Side-chain replacements in a minibinder against SecB

The binder covers an exposed strand of SecB, together with the neighbouring helical surface and the loop at the end of the chain. SecB is a preprotein translocase subunit from Gammaproteobacteria, and the binder is a 92-residue miniprotein. All structures and binding effects here are computed, and none has been measured experimentally.

Target sequence: MDKELISQAIKSLELIDIHLYSTSIARFEEISADSYPDEMAQQNKISIKAEFLEKADESDDSKLIHAKVEFGLRFIEEEEGSDIKTLAEIEACFIAKYHQLADISEEAISEFMQFNVVHNVWPFWREHAFRSAAQAKLPTPMISLFKPASE

Starting binder: MLEGYRPLNVFLVEVDWVPNDPDFPNMIALYAEVIAPRAVKRQFKGIDDIDVEELAREIARRYYGDYLSEEEYERKLKRFLEFVEEQERRRQ

Predicted complex (target, then binder):
Amino acid sequence: MDKELISQAIKSLELIDIHLYSTSIARFEEISADSYPDEMAQQNKISIKAEFLEKADESDDSKLIHAKVEFGLRFIEEEEGSDIKTLAEIEACFIAKYHQLADISEEAISEFMQFNVVHNVWPFWREHAFRSAAQAKLPTPMISLFKPASE
Amino acid sequence: MLEGYRPLNVFLVEVDWVPNDPDFPNMIALYAEVIAPRAVKRQFKGIDDIDVEELAREIARRYYGDYLSEEEYERKLKRFLEFVEEQERRRQ
Repeated sequence: MDKELISQAIKSLELIDIHLYSTSIARFEEISADSYPDEMAQQNKISIKAEFLEKADESDDSKLIHAKVEFGLRFIEEEEGSDIKTLAEIEACFIAKYHQLADISEEAISEFMQFNVVHNVWPFWREHAFRSAAQAKLPTPMISLFKPASE
Repeated sequence: MLEGYRPLNVFLVEVDWVPNDPDFPNMIALYAEVIAPRAVKRQFKGIDDIDVEELAREIARRYYGDYLSEEEYERKLKRFLEFVEEQERRRQ
């Protein structure tokens, strides 16, 4: 994380909304919190797609960032030297919206989108994943707190 | 929903399935800088000389260097590079 670029972005962007857009839970094998393979492991994924928007009215130069942040976790069974077997998946997409308060460089936006957006949305994903797994009686996923890079 | 706004540009980062790691969120820039540029290079051609390992080391040091001991840093970087190589092998 480039601290100078992040500082520039923080001064220029204001978070105004985060909400769940869509979610899915899929069970591919008969596992549960009480019965799952000894070799079970977890994988994660993330996708960030952000649109940079401006007001259509030329007298209004307001700018908005509309970010779709997709998260996934899946339980897999690993076997030495062979293909993995997917056991279950939890996925969710969140919307994060920011007002752009000042001009910022593309480099600073890139750093912000990679780190700050994830940092802002991560608690919503973590709670959703824990709750979804519990409701489906799936094993409890491992989802660490999001820690910023060293100060 | 976005009434009164028009799109100017799009930013995209995609990180496909990676091993669970307590520092996974902090590794997103590393994945994006390493994986996404390689995908873009294949699509646009002409960036064949980028040393992916050296680039990954620089990015990892920037995002993890102050959190971790040198030993922990090298261990995580090694595991990440092994994962990238495996993902590339599977996609070929």

Each variant is made from the working design, the best so far, and compared with it. Residues belong to the binder unless assigned to the target.

1. What does N20E/Y63R do, given that N20 hydrogen-bonds to target Q42 and N44, and Y63 rests on target M1 and F115? Predicted affinity hardly moves, so the starting design stays. Both new residues keep those partners, while E20 reaches target M142 and R63 forms a salt bridge with target E111. Extra contacts need not bring a net gain.

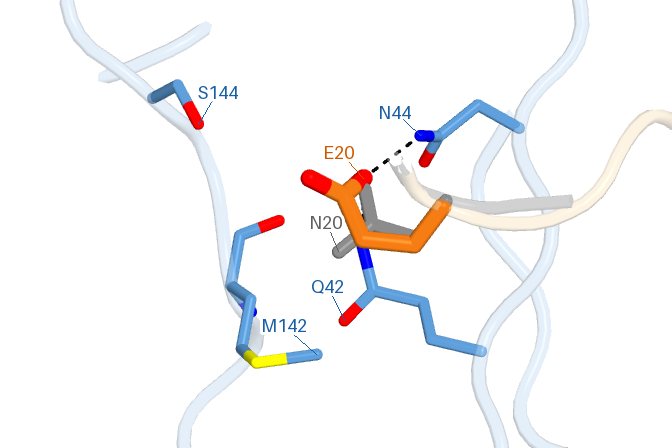
N20E beside target Q42, N44 and M142, with the old side chain gray, the new one orange and target residues blue. Throughout, dashed lines are the polar contacts of just the one model drawn; the text goes by what most predictions agree on, which may be fewer bonds.

2. In the binder's strand, N9 lies against target F52 and pairs with its backbone. How does N9L fare? Predicted affinity increases, and L9 joins the working design. Leucine keeps the pairing and also touches target I109, S110 and M113, a largely nonpolar patch that probably suits it better than a polar amide.

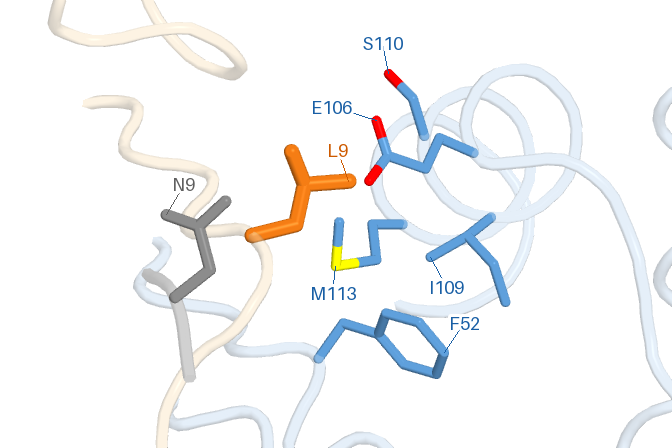
N9L with target F52, I109, S110 and M113.

3. Earlier in the strand, Y5 spreads over target L53, E54, K55 and L64. What follows from Y5E? The variant is expected to be a far weaker binder and is dropped. It has no reliable modelled position on the target, so its contacts are unknown, but a charge is probably a poor substitute for a ring covering leucines.

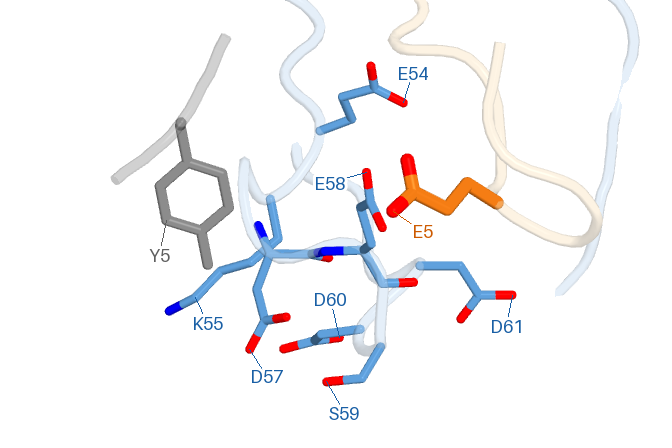
Y5E laid onto the earlier design's pose, near target E54, K55 and D57.

4. Strand residue F11 touches target I48, A50, M113 and Q114, while E33, in the first helix, contacts target M1, Q114 and F115 and sits near target E111. What comes of F11L/E33A? The modelled interaction gets much stronger, and both replacements are kept. L11 lies against target F52 and M113, and A33 meets target S110 and Q114. Relief of repulsion between the glutamates may contribute, as may altered packing, but neither replacement is tested alone.

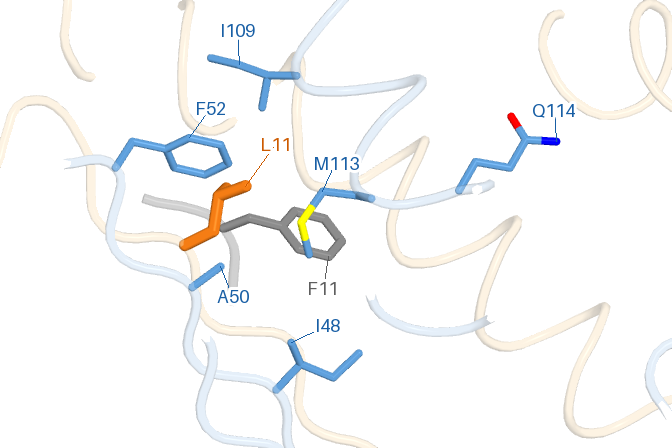
F11L with target I48, A50, F52 and M113.

5. Does I59V matter, when this second-helix residue only grazes target S110 and Q114? Predicted binding is about the same, and the working design stands. The shorter valine has no consistent target contact, and there was apparently little to lose.

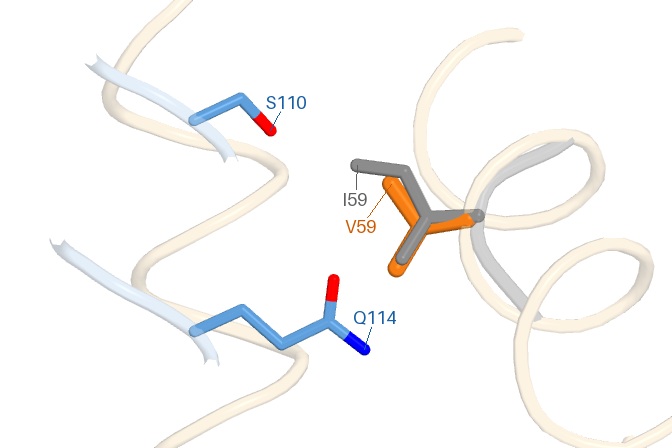
I59V with target S110 and Q114.

6. P25, early in the first helix, nestles against target W122, S144 and F146. What is the effect of P25L? Predicted affinity decreases sharply, so proline stays. Of those partners leucine keeps only W122, and nearby P22, N26 and I28 also lose contacts. The compact proline ring probably fits this spot in a way that a longer side chain cannot.

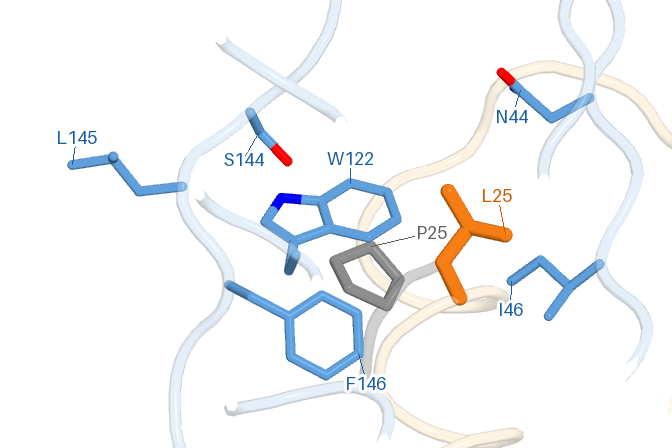
P25L with target W122, S144 and F146.

7. Further along that helix, P37 touches target E106, while I59 still skims target S110 and Q114. How does P37L/I59V compare? The pair is predicted to boost binding and is carried forward. L37 rests on target S110, A36 gains target M113, and R62 hydrogen-bonds to target S110. Since I59V alone made no clear difference, P37L is the likely cause, perhaps because it restores a backbone hydrogen-bond donor within the helix.

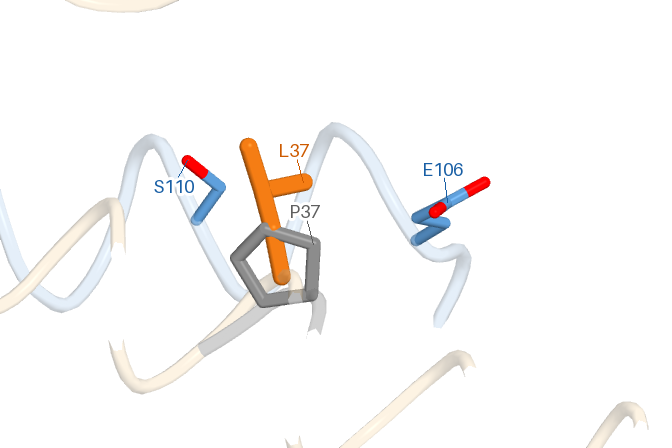
P37L with target E106 and S110.

8. What happens with I28T/Y63E, where I28 contacts target I46 and V118, and Y63 contacts target F115, K147 and A149? The modelled interaction holds level, and neither replacement is adopted. T28 keeps target I46 and hydrogen-bonds to target N44, whereas E63 makes only glancing contact. Gains and losses may cancel.

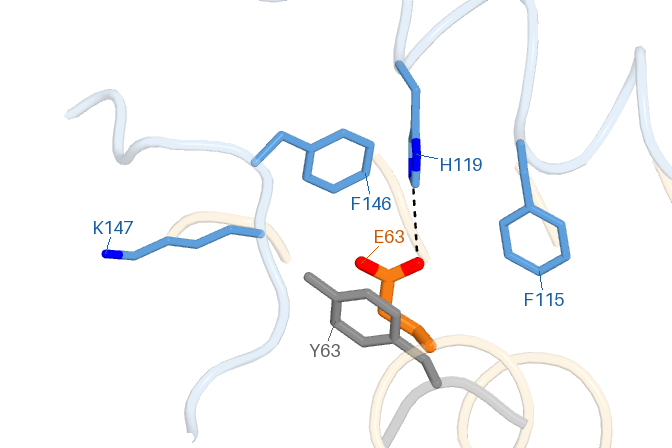
Y63E near target F115, H119 and F146, with the old binder laid onto the new pose.

9. F24, in the first helix, leans on target N44 and W122. Where does F24T leave the design? Its predicted affinity is similar, and F24 remains. Threonine makes no lasting target contact, but I28 shifts onto target W122, which may compensate.

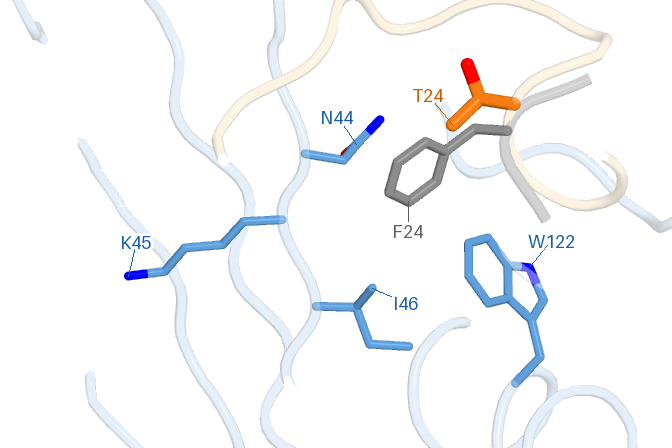
F24T with target N44 and W122.

10. Strand residue R6 forms a salt bridge with target E54, and helical A29 touches target Q114 and V118. Does R6F/A29Q shift the balance? Expected binding is essentially unchanged, so the pair is set aside. F6 keeps the backbone bond to target E54 and extends over target K55 and A56, while Q29 reaches target W122 and F146. The salt bridge appears replaceable.

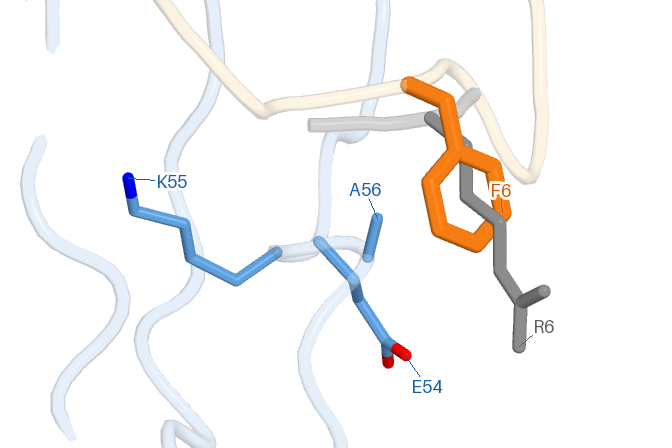
R6F with target E54, K55 and A56.

11. Y5 now covers target L53, E54, K55, S62 and L64. What about Y5W? The variant is expected to bind about equally well, and tyrosine is retained. Tryptophan covers the same residues plus target K63. Together with Y5E, this suggests that either broad aromatic ring supplies the packing needed.

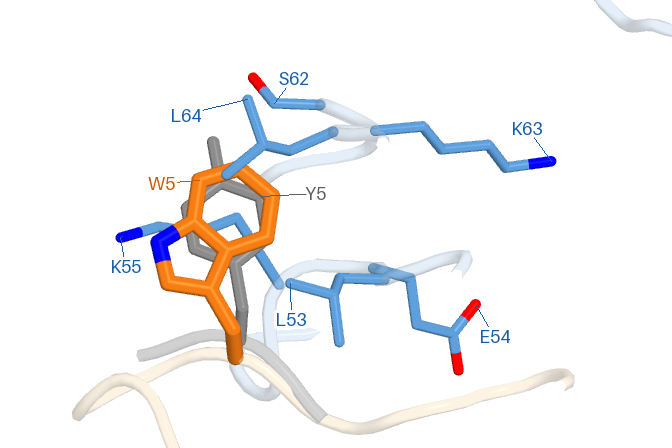
Y5W with target L53, K55, K63 and L64.

12. How does L9I turn out, with L9 sitting against target F52 and I109? Predicted affinity stays close to that of the working design, which keeps leucine. Isoleucine loses target I109 but holds on to target F52, apparently enough nonpolar contact here.

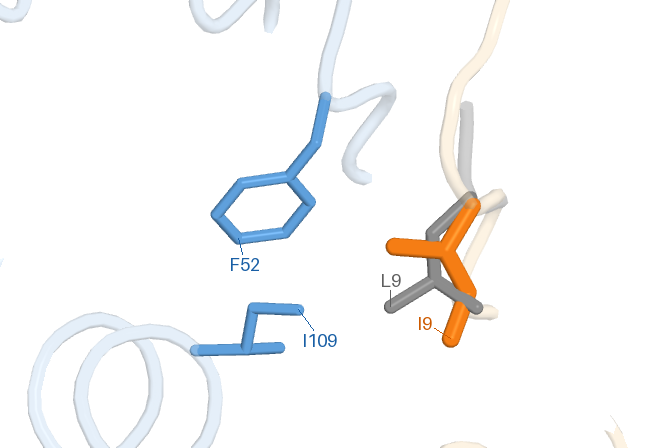
L9I with target F52 and I109.

13. K45, in the first helix, pairs its charge with target E106. What does K45N bring? The modelled interaction is about as strong as before, and lysine stays. Asparagine only brushes target E106, so the salt bridge probably adds little, as is common where water competes for charges.

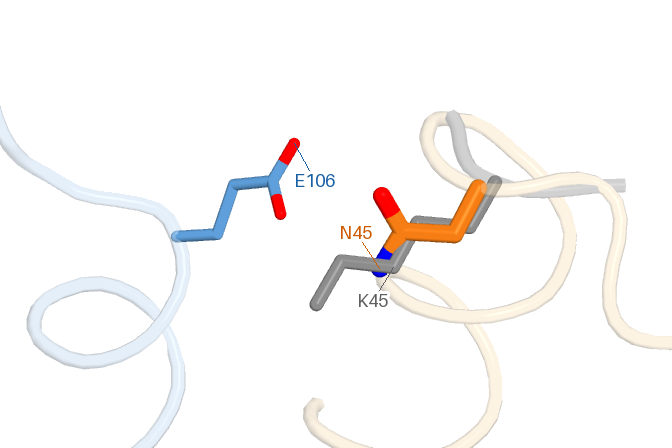
Binder replacement K45N with target E106.

14. D23 makes a salt bridge with target K147, and A29 contacts target Q114 and V118. What results from D23V/A29Q? There is no clear change in predicted binding, and the working design is unaltered. V23 has no regular partner, while Q29 again finds target W122 and F146. This bridge may be minor, or its loss may be offset.

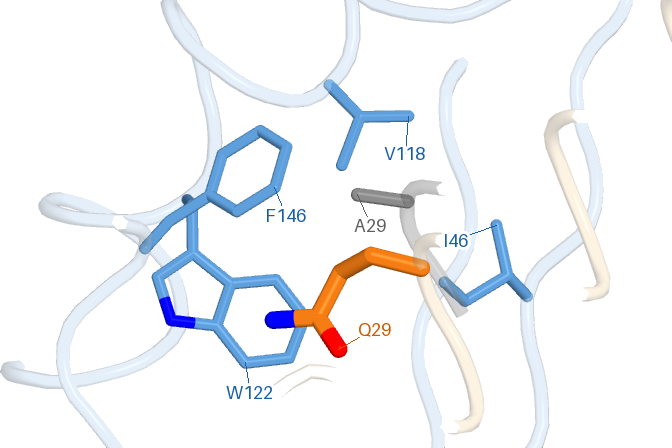
A29Q near target V118, W122 and F146, with the old binder laid onto the new pose.

15. In the loop after the strand, W17 spans target Q43 to K45 and G72 to R74, while D21 scarcely reaches target N44 and S144. How does W17I/D21T perform? It is predicted to diminish binding and is discarded. I17 makes only a backbone bond to target N44, and T21 remains marginal. Losing the broad tryptophan ring is a plausible cause, though that replacement is not isolated.

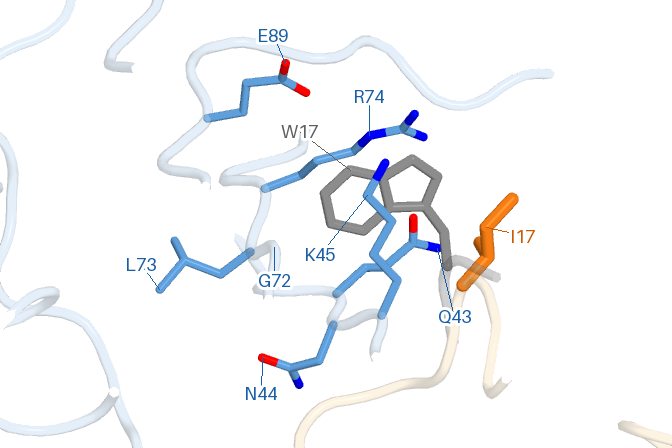
W17I with target Q43, N44, K45, G72, L73 and R74.

16. What of L9V/F24Y, when L9 touches target F52 and I109, and F24 touches target N44 and W122? Predicted affinity is steady, and neither replacement is taken up. Both new residues keep those partners, which fits the idea that position 9 accepts several branched nonpolar side chains.

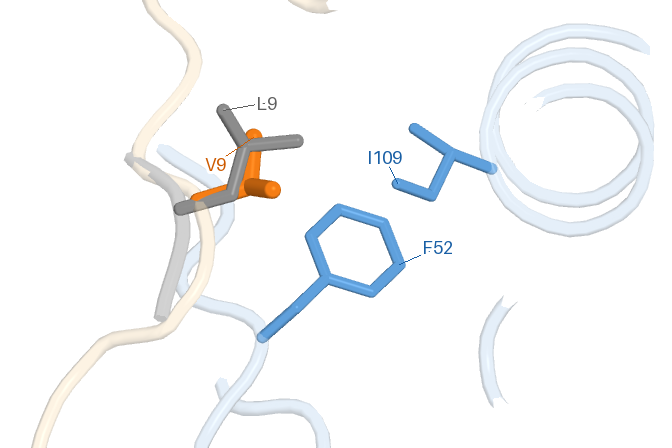
L9V with target F52 and I109.

17. Late in the strand, E14 lightly touches target I46 and S47, while V15 pairs with and rests on target I46. What does E14D/V15F do? The modelled interaction gets much weaker, so the working design stands. D14 hydrogen-bonds to target S47 and F15 keeps target I46, but A36, L37 and R62 lose contacts with target I109 or S110. The bulky phenylalanine may displace the binder's helices, although aspartate could also unsettle the strand.

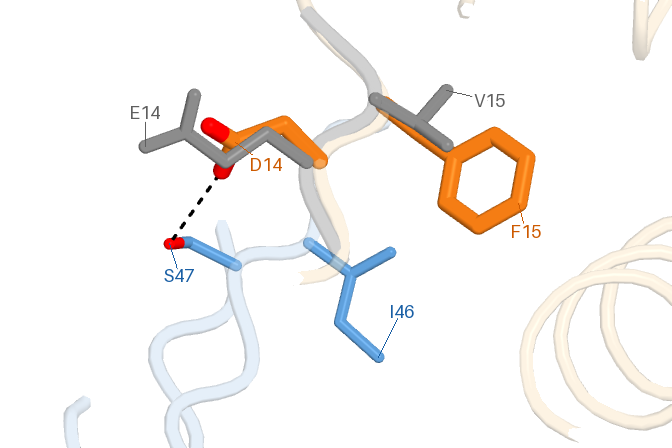
V15F and E14D with target I46 and S47.

18. The binder's M1 just reaches target E51, and L11 lies against target F52 and M113. Does M1N/L11Y make a difference? Expected binding is much the same, and the pair is not kept. N1 remains peripheral, while Y11 touches target A50, F52 and M113. A ring seems acceptable here, so smaller size at position 11 is unlikely to explain variant 4 by itself.

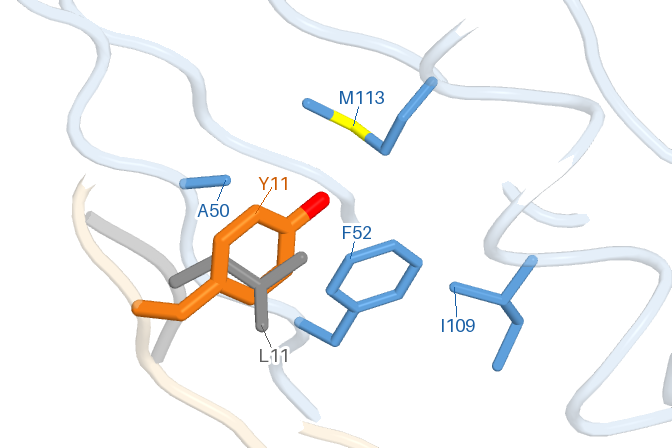
L11Y with target A50, F52 and M113.

The best design overall is variant 7, which carries N9L/F11L/E33A/P37L/I59V. It is expected to be a far stronger binder than the start, and its interface is modelled with confidence.

Final binder: MLEGYRPLLVLLVEVDWVPNDPDFPNMIALYAAVIALRAVKRQFKGIDDIDVEELAREVARRYYGDYLSEEEYERKLKRFLEFVEEQERRRQ

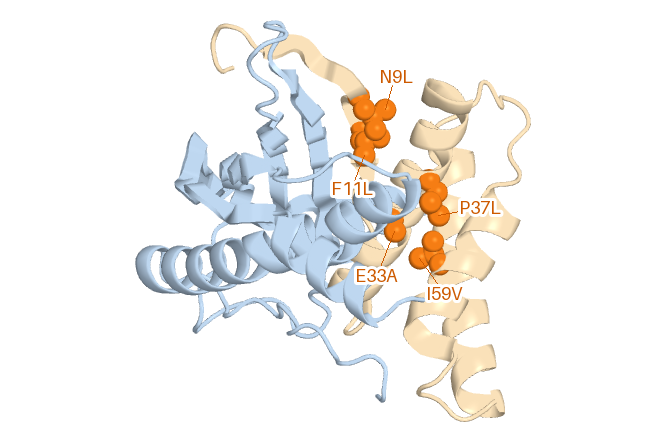
The final complex, with the target pale blue, the binder pale orange and side chains that differ from the start as orange spheres.

Against SecB, the predictions favor a strand and flanking loops that pair with the target backbone from Q42 to A56. Along it, they favor an aromatic ring at binder position 5, a branched nonpolar residue at 9 and a hydrophobic one at 11, the last two facing target F52. E14, V15, W17 and D21 are best retained, though the evidence comes from paired replacements.

In the first helix, the predictions favor proline at 25 against target W122 and F146, but leucine over proline at 37. They may also favor a small neutral residue at 33, near the target helix that bears E111. The salt bridges from positions 6, 23 and 45 appear negotiable. The changes to avoid for predicted affinity are glutamate at 5, leucine at 25 and, less certainly, extra bulk at 15 or loss of the broad ring at 17.